Engineer: The site is a stretch of strand studded with glutamates, flanked by loops and aromatic side chains. How does an antibody grip a surface that mixes charge, exposed backbone and nonpolar patches? The target is a bacterial seryl-tRNA synthetase-like protein, possibly just one domain.

Target: MENNDRMKWEIVEHLGTISESKNHWTREVNIVSWNGREPKLDIRSWDPTHERMDRGSGTFTNEEAKTLSRILNEYYGGANK

Starting Fv: VH: QVQLVQSGAEVKKPGSSVKVSCKASGGSIFKKAISWVRQAPGQGLEWMGWILPVKDIANYAQKFQGRVIITADESSNTAYMELNSLKSEDTAVYYCAKAKEVTYTGGTPRVSLIFDIWGQGTMVTVSS VL: DIVLTQTPLSLPVSLGDQASISCRSSQSVVGSNGITYLHWYLQKPGQSPKLLIYKLSRRASGVPDRFSGSGSGTDFTLKISRVEAEDLGVYFCSQDTKGGTATFGAGTKLELK

Co-folded model of the target and the binder:
Amino acid sequence: MENNDRMKWEIVEHLGTISESKNHWTREVNIVSWNGREPKLDIRSWDPTHERMDRGSGTFTNEEAKTLSRILNEYYGGANK
Amino acid sequence: QVQLVQSGAEVKKPGSSVKVSCKASGGSIFKKAISWVRQAPGQGLEWMGWILPVKDIANYAQKFQGRVIITADESSNTAYMELNSLKSEDTAVYYCAKAKEVTYTGGTPRVSLIFDIWGQGTMVTVSS
Amino acid sequence: DIVLTQTPLSLPVSLGDQASISCRSSQSVVGSNGITYLHWYLQKPGQSPKLLIYKLSRRASGVPDRFSGSGSGTDFTLKISRVEAEDLGVYFCSQDTKGGTATFGAGTKLELK
Repeated sequence: MENNDRMKWEIVEHLGTISESKNHWTREVNIVSWNGREPKLDIRSWDPTHERMDRGSGTFTNEEAKTLSRILNEYYGGANK
Repeated sequence: QVQLVQSGAEVKKPGSSVKVSCKASGGSIFKKAISWVRQAPGQGLEWMGWILPVKDIANYAQKFQGRVIITADESSNTAYMELNSLKSEDTAVYYCAKAKEVTYTGGTPRVSLIFDIWGQGTMVTVSS
Repeated sequence: DIVLTQTPLSLPVSLGDQASISCRSSQSVVGSNGITYLHWYLQKPGQSPKLLIYKLSRRASGVPDRFSGSGSGTDFTLKISRVEAEDLGVYFCSQDTKGGTATFGAGTKLELK
């Protein structure tokens, strides 16, 4: 229960899942608005019900980095504005 | 990548019920939203409802409210659609389909009804 | 409910033609977040539908760039710059603007002359 209960967030878009832990948290790439502010790219892990989150980013394995690269290219590459 | 495989074709009499299964492989459906969409012969697509197993909620199109029950079994990684009180106009191909995303405001889900993975379809024929 | 009206219902073409398919909505399909919740699917004969375009103009994975979606307000267009044989089938628009519910257009059949 870090400071999450006091913050308002809206995951405006879900771009993809990088990995899943053994306790079923997913490391995700999302577009998130914090406290009604402009939505921005956000990388962090979420519990299965999306009621709790970790502090974000950190280090990536090579396989996570390849997956992240694909997710970002799909969203920002080509025709996506 | 998730793949969806549906149960086989069914022939039913009016007034009966049908239950179609949709088994997923290549990933869990627990955190995904699974919809059911039908297509009568020669006709377009009609969304029926969805389930989001992780939140244990389902939502149904008004037309099917009271006749359709959508469930999921996490242990078998399978979603089900049961349609009751069948009529001849329920003759259709029934598809299961996975939502591309589920997003959240706080812990409240918004289920995207953009279907990036579809089952192969299940023909249900209702005739006397 | 938001009604989607597709025109034409049938579009005969020759291979290599440009094709345009219209989808009109009875209400705005733009969410308060600025996202346009208008999507396109192709259903080839004997197959399940496949996602082509989502959120107005975004191509799904593996969809060639000869497909483009555009529009604003209540008027939307899917364009195919050079029709290939694999593009034949029925095209559906769909929307999920109000969250948790969806409707589809009636379809446009792209077929050879």

Analyst: CDR-H3 lies along the strand from target W9 to H14, while VL K55 and R58 pair with target E13. Numbering is sequential within each chain. All structures and binding effects here are computed predictions, not measurements.

Engineer: Take VH T103I and Y104D with VL N33Y. T103 touches target I11 and E13, Y104 meets H50 and bonds backbone to backbone with I11, and N33 touches V12.

Analyst: This variant comes out behind the starting reference in the prediction. VL Y33 gains a hydrogen bond to target E10, but CDR-H3 loses its backbone pairing with I11 and W9, which probably matters more.

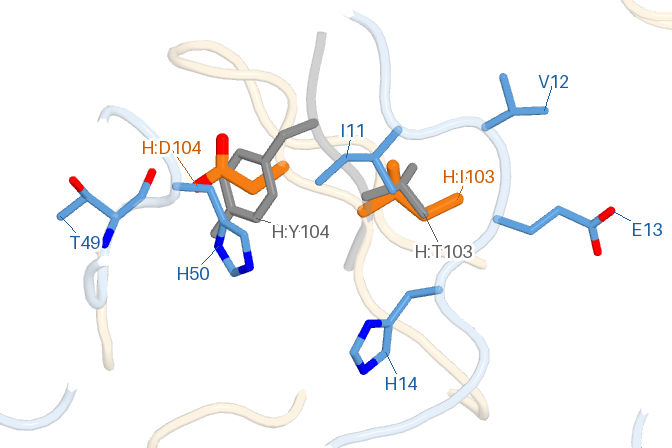
VH T103I and Y104D near target I11, E13 and H50, with old side chains gray, new ones orange and target residues blue. In every panel, a dashed line is a polar contact in that particular model; some don't hold up in repeat predictions, and the text doesn't count them.

Engineer: What about VH Y104L and G106L with VL R58T? Y104 and G106 bond to the target backbone at I11 and W9; R58 pairs with E13.

Analyst: Predicted affinity falls sharply. No reliable binding arrangement emerges, so the responsible replacement is unclear.

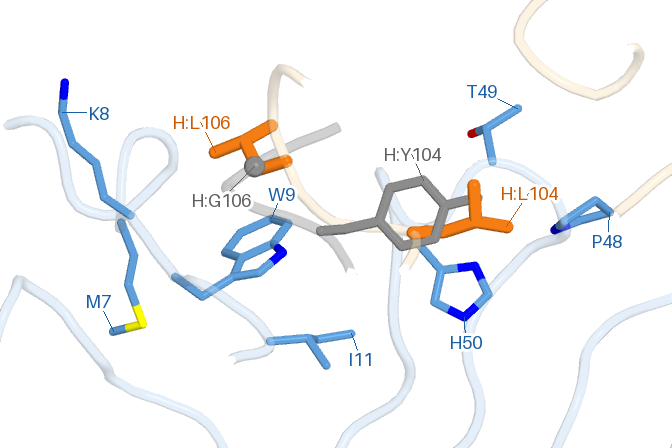
VH Y104L and G106L near target W9, I11 and H50.

Engineer: And VH V102A and G106R with VL K55P and S57Y? G106 bonds to target W9 and K55 to E13, while V102 and S57 only graze H14 and A79.

Analyst: A large predicted loss, with the antibody's placement uncertain. Proline cannot supply VL K55's salt bridge, which may contribute.

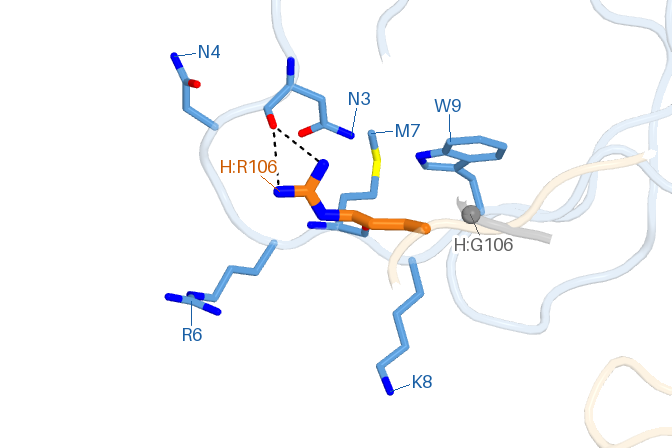
VH G106R near target M7, K8 and W9.

Engineer: Next, VH E101D, Y104N and G106V with VL I35V. The original residues contact target H14, I11 and H50, W9, and E13, respectively.

Analyst: The combination is computed to be unfavorable. The antibody shifts: VH D101 loses the hydrogen bond to target H14, and VH K31 loses its bonds to E20 and H24. New contacts, including VH K100 with target E13, apparently fail to compensate.

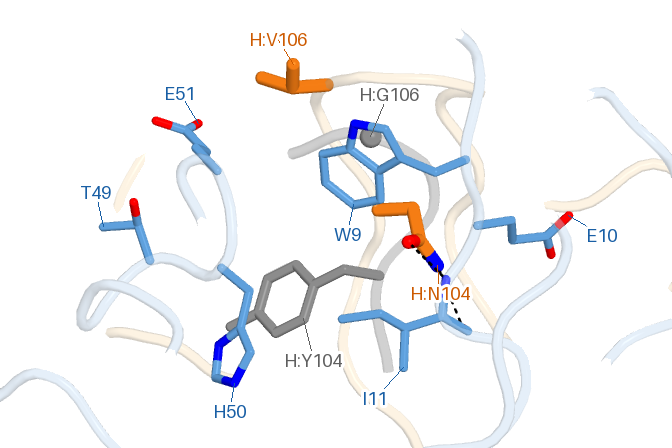
VH Y104N and G106V near target W9, I11 and E51.

Engineer: How about VH K31I, V102P, T103D and G107F? K31 engages target E20, H24 and P48, and T103 touches I11 and E13. V102 brushes H14, and G107 skims W9 and the loop around H50.

Analyst: It falls far behind in the prediction, with no dependable pose. Removing the lysine's polar contacts and putting aspartate near target E13 are both plausible costs.

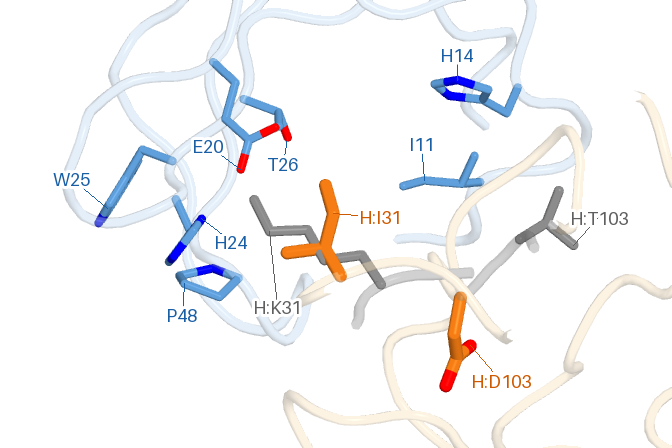
VH K31I and T103D near target I11, E20 and H24.

Engineer: Consider VH T103F with VL I35E and R59Y. T103 and I35 both rest against target E13, T103 also against I11, and R59 grazes A79.

Analyst: Predicted affinity drops steeply, and the complex is poorly defined. The ring might crowd the strand, or the added glutamate might repel target E13.

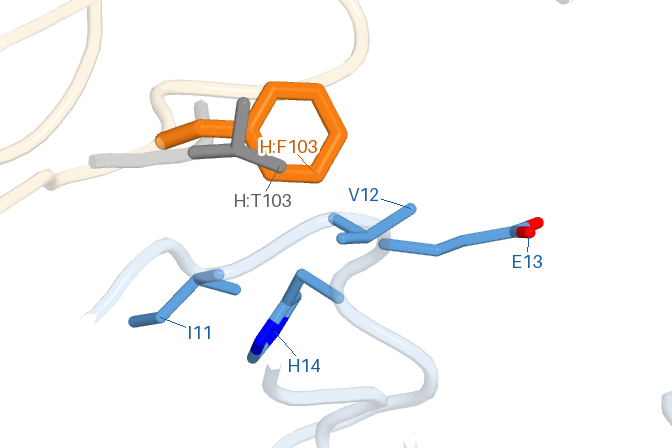
VH T103F near target I11 and E13.

Engineer: What of VH K32E and S112N with VL G99T and G100Q? None of these positions consistently touches the target.

Analyst: The variant is about level in the prediction. The new side chains also stay off the target, probably explaining the indifference. The starting design remains the reference.

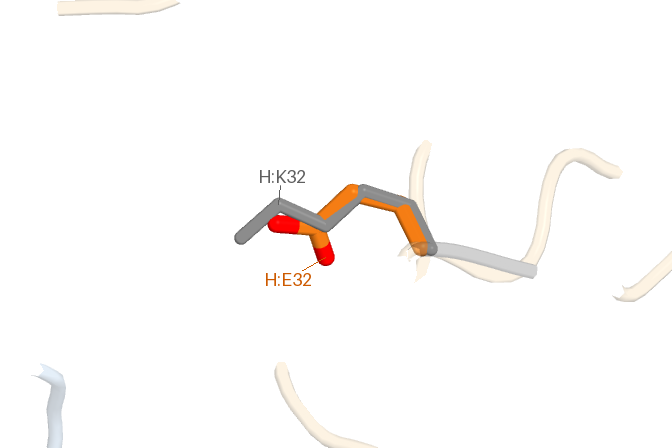
VH K32E, with no target residue close enough to draw.

Engineer: And VH G106Q alone? The glycine hydrogen-bonds to target W9 through its backbone.

Analyst: A predicted gain, making this the reference. Q106 keeps the backbone pairing, lies against target K8 and W9, and adds a hydrogen bond to the M7 backbone. VH Y104 now touches W9 too. A flexible, neutral amide seems well suited to these exposed polar groups. Leucine, arginine and valine appear here only alongside other replacements, so their own effects are unknown.

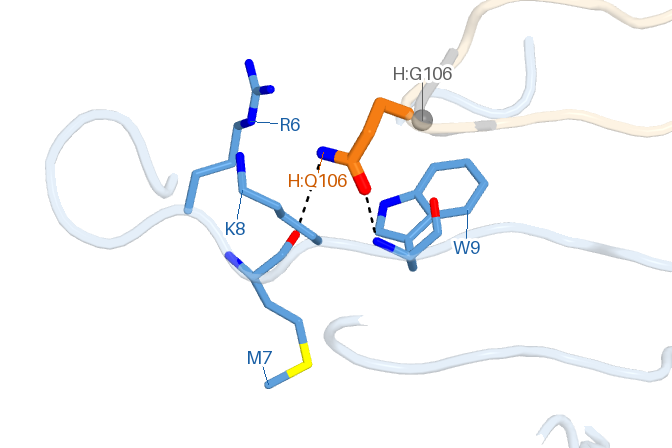
VH G106Q near target M7, K8 and W9.

Engineer: Now VH S112N with VL G31A, Y37Q and G100Q, all at positions without lasting target contact.

Analyst: Predicted affinity is essentially unchanged. None of the replacements engages the target, and the reference stays.

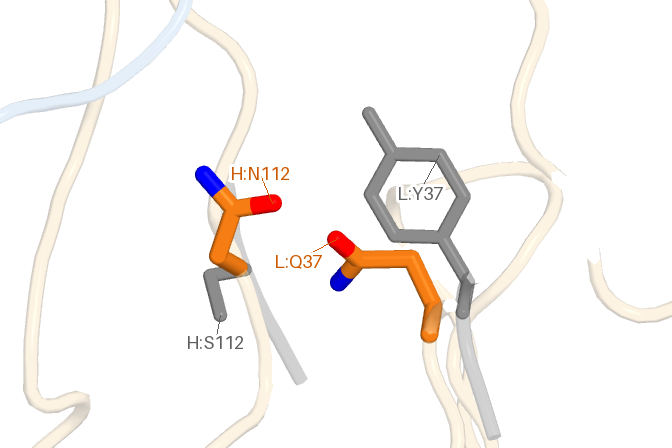
VH S112N and VL Y37Q, with no target residue close enough to draw.

Engineer: What about VH E101T and T103V with VL I35M and R58S? E101 bonds to target H14's backbone, and the others all contact E13, with T103 also touching I11 and R58 touching N80.

Analyst: This is computed to be strongly unfavorable. The H14 hydrogen bond and VL R58's salt bridge vanish, as does VH Y104's backbone pairing with target I11. Losing these polar anchors together probably loosens the grip on the strand.

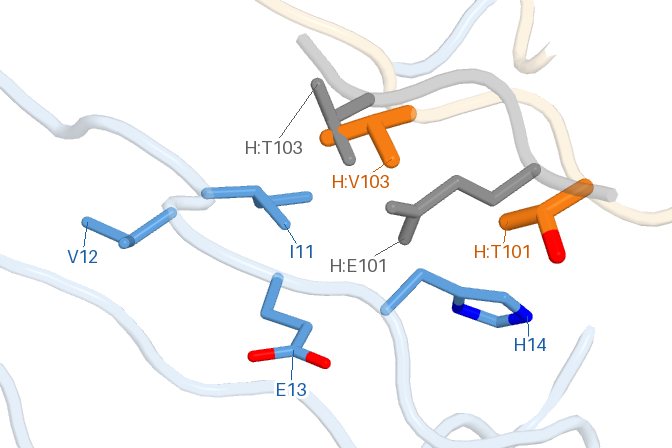
VH T103V and E101T near target I11, E13 and H14.

Engineer: Take VH V54I and T105N with VL I35K. The current residues touch target P48, E10 and E13, respectively.

Analyst: It comes out well behind in the prediction, although VL K35 forms a salt bridge with target E13 and VH I54 reaches T49. VH E101 now sits close to E13, suggesting repulsion, and VL N33 leaves target V12. An extra ion pair does not guarantee a better interface.

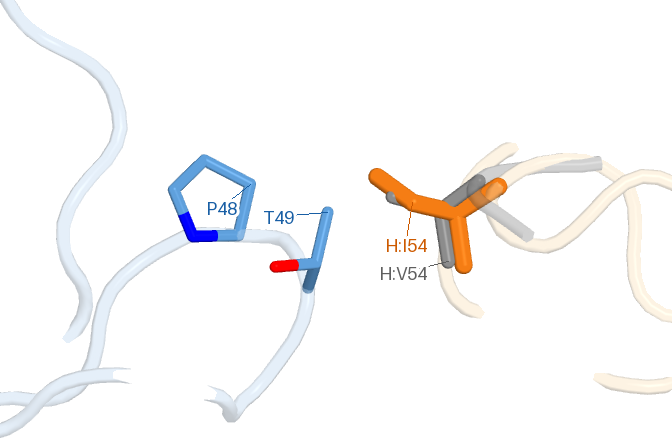
VH V54I near target P48 and T49.

Engineer: Next are VH T103V, T105R and S112N. T103 touches target I11 and E13, T105 touches E10, and S112 has no regular partner.

Analyst: Predicted affinity rises, and all three enter the reference. VH R105 forms a salt bridge with target E10, V103 adds contact with H14, and N112 stays clear. Charge pairing and valine's threonine-like size are plausible reasons, though neither is isolated. Valine also appears in an earlier losing variant, so context seems to matter.

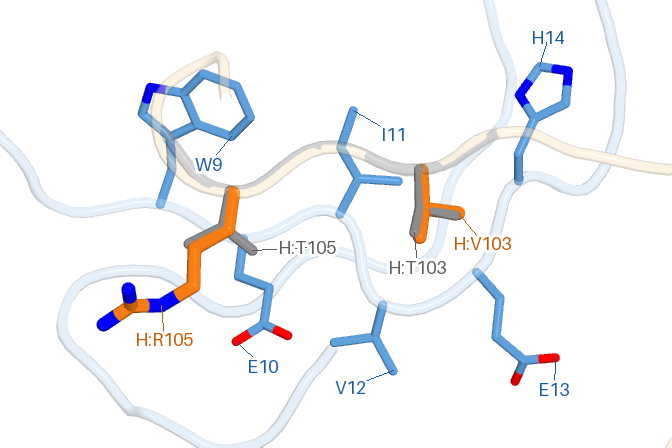
VH T103V and T105R near target E10, I11, E13 and H14.

Engineer: How do VH V54G and Y104N with VL R58Y fare? V54 touches target P48 and T49, Y104 engages W9, I11 and H50, and R58 meets E13 and N80.

Analyst: They bring a large predicted loss and no trustworthy pose. Giving up aromatic packing and a salt bridge together could explain it.

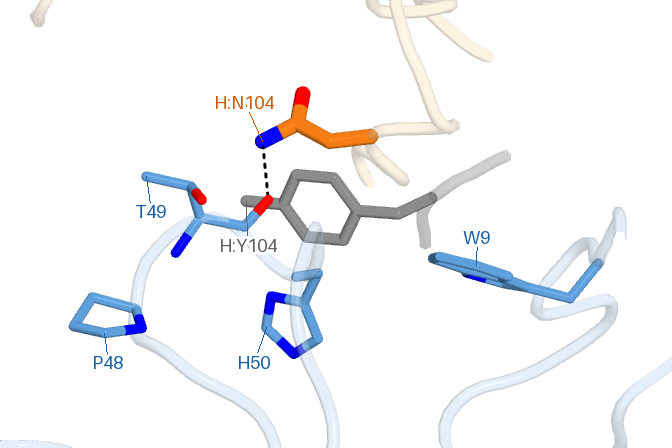
VH Y104N near target W9 and H50.

Engineer: And VH V54S and L113P with VL G99S and G100Q? Only V54 holds a contact, against target P48 and T49.

Analyst: The variant comes out ahead in the prediction and becomes the reference. VH S54 only grazes that loop. VH F30 now meets target H24, and VH K31 trades its E20 salt bridge for a hydrogen bond to T26. The smaller side chain may let the antibody resettle, but the other replacements, still off the target, could act through loop shape.

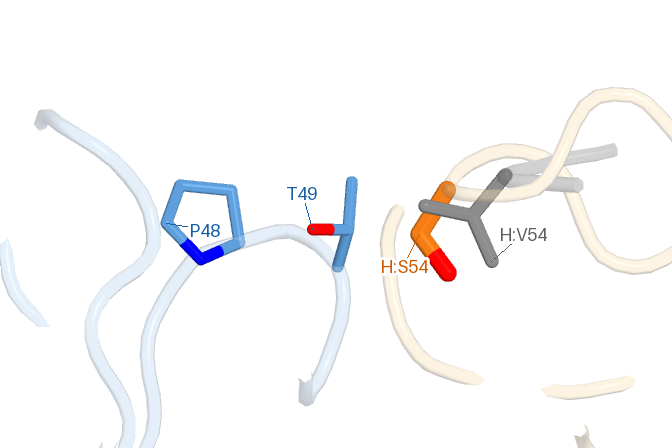
VH V54S near target P48 and T49.

Engineer: What about VH S54L alone, where serine just brushes target P48 and T49?

Analyst: Predicted affinity falls a long way. VH L54 presses against target T49, and VH K31 regains E20, but the F30 contact with H24 and the K31 bond to T26 disappear. Bulk here probably prevents the more favorable seating, consistent with the earlier isoleucine variant.

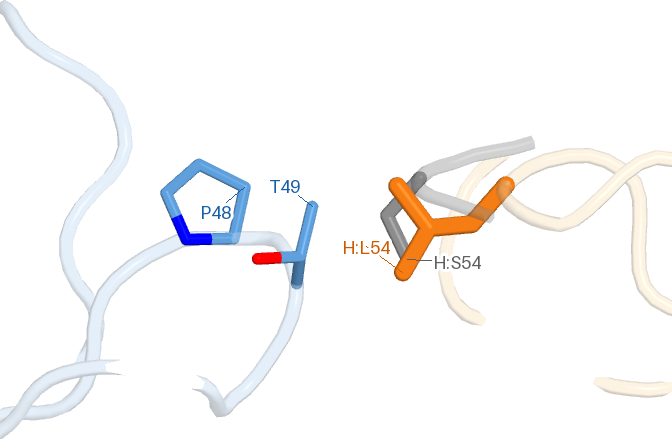
VH S54L near target P48 and T49.

Engineer: And VH V103W alone? The valine sits against target I11 and E13.

Analyst: It is computed to be highly unfavorable, and no convincing pose remains. The indole is probably too large to fit against the strand, in line with the phenylalanine variant.

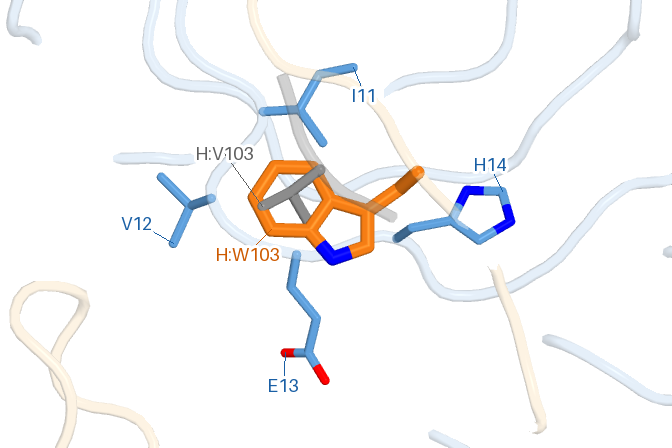
VH V103W near target I11 and E13.

Engineer: Which design is best overall?

Analyst: The one carrying VH V54S, T103V, T105R, G106Q, S112N and L113P with VL G99S and G100Q. It comes out far ahead of the start in the prediction, with a confidently modelled interface.

Final Fv: VH: QVQLVQSGAEVKKPGSSVKVSCKASGGSIFKKAISWVRQAPGQGLEWMGWILPSKDIANYAQKFQGRVIITADESSNTAYMELNSLKSEDTAVYYCAKAKEVVYRQGTPRVNPIFDIWGQGTMVTVSS VL: DIVLTQTPLSLPVSLGDQASISCRSSQSVVGSNGITYLHWYLQKPGQSPKLLIYKLSRRASGVPDRFSGSGSGTDFTLKISRVEAEDLGVYFCSQDTKSQTATFGAGTKLELK

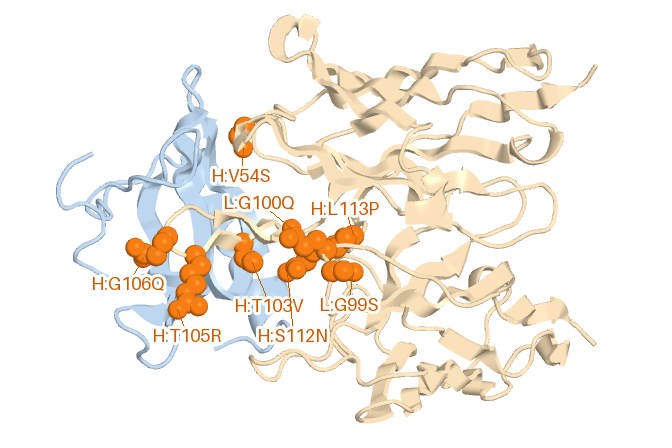
The whole final complex, with the target pale blue, the binder pale orange and side chains that differ from the start as orange spheres.

Engineer: So what does this target want from a binder?

Analyst: The predictions favor a CDR-H3 that pairs with the target backbone at W9 and I11. Along it, they favor glutamate at VH 101 for target H14, compact valine at 103, tyrosine at 104 against W9 and H50, and glutamine at 106. Arginine at VH 105 faces target E10, though the final model shows contact without the salt bridge.

Around that core, they favor positive side chains at VL 55 and 58 for target E13, and at VH 55 for E51. VH F30 and K31 hold the region around target H24, with a small serine at VH 54 beside P48 and T49.

They disfavor bulk at VH 54 or 103 and combinations that break the backbone pairing. Every variant replacing VH Y104, VL I35 or VL R58 also shows a predicted loss, so these are prudent to keep, although none is changed alone.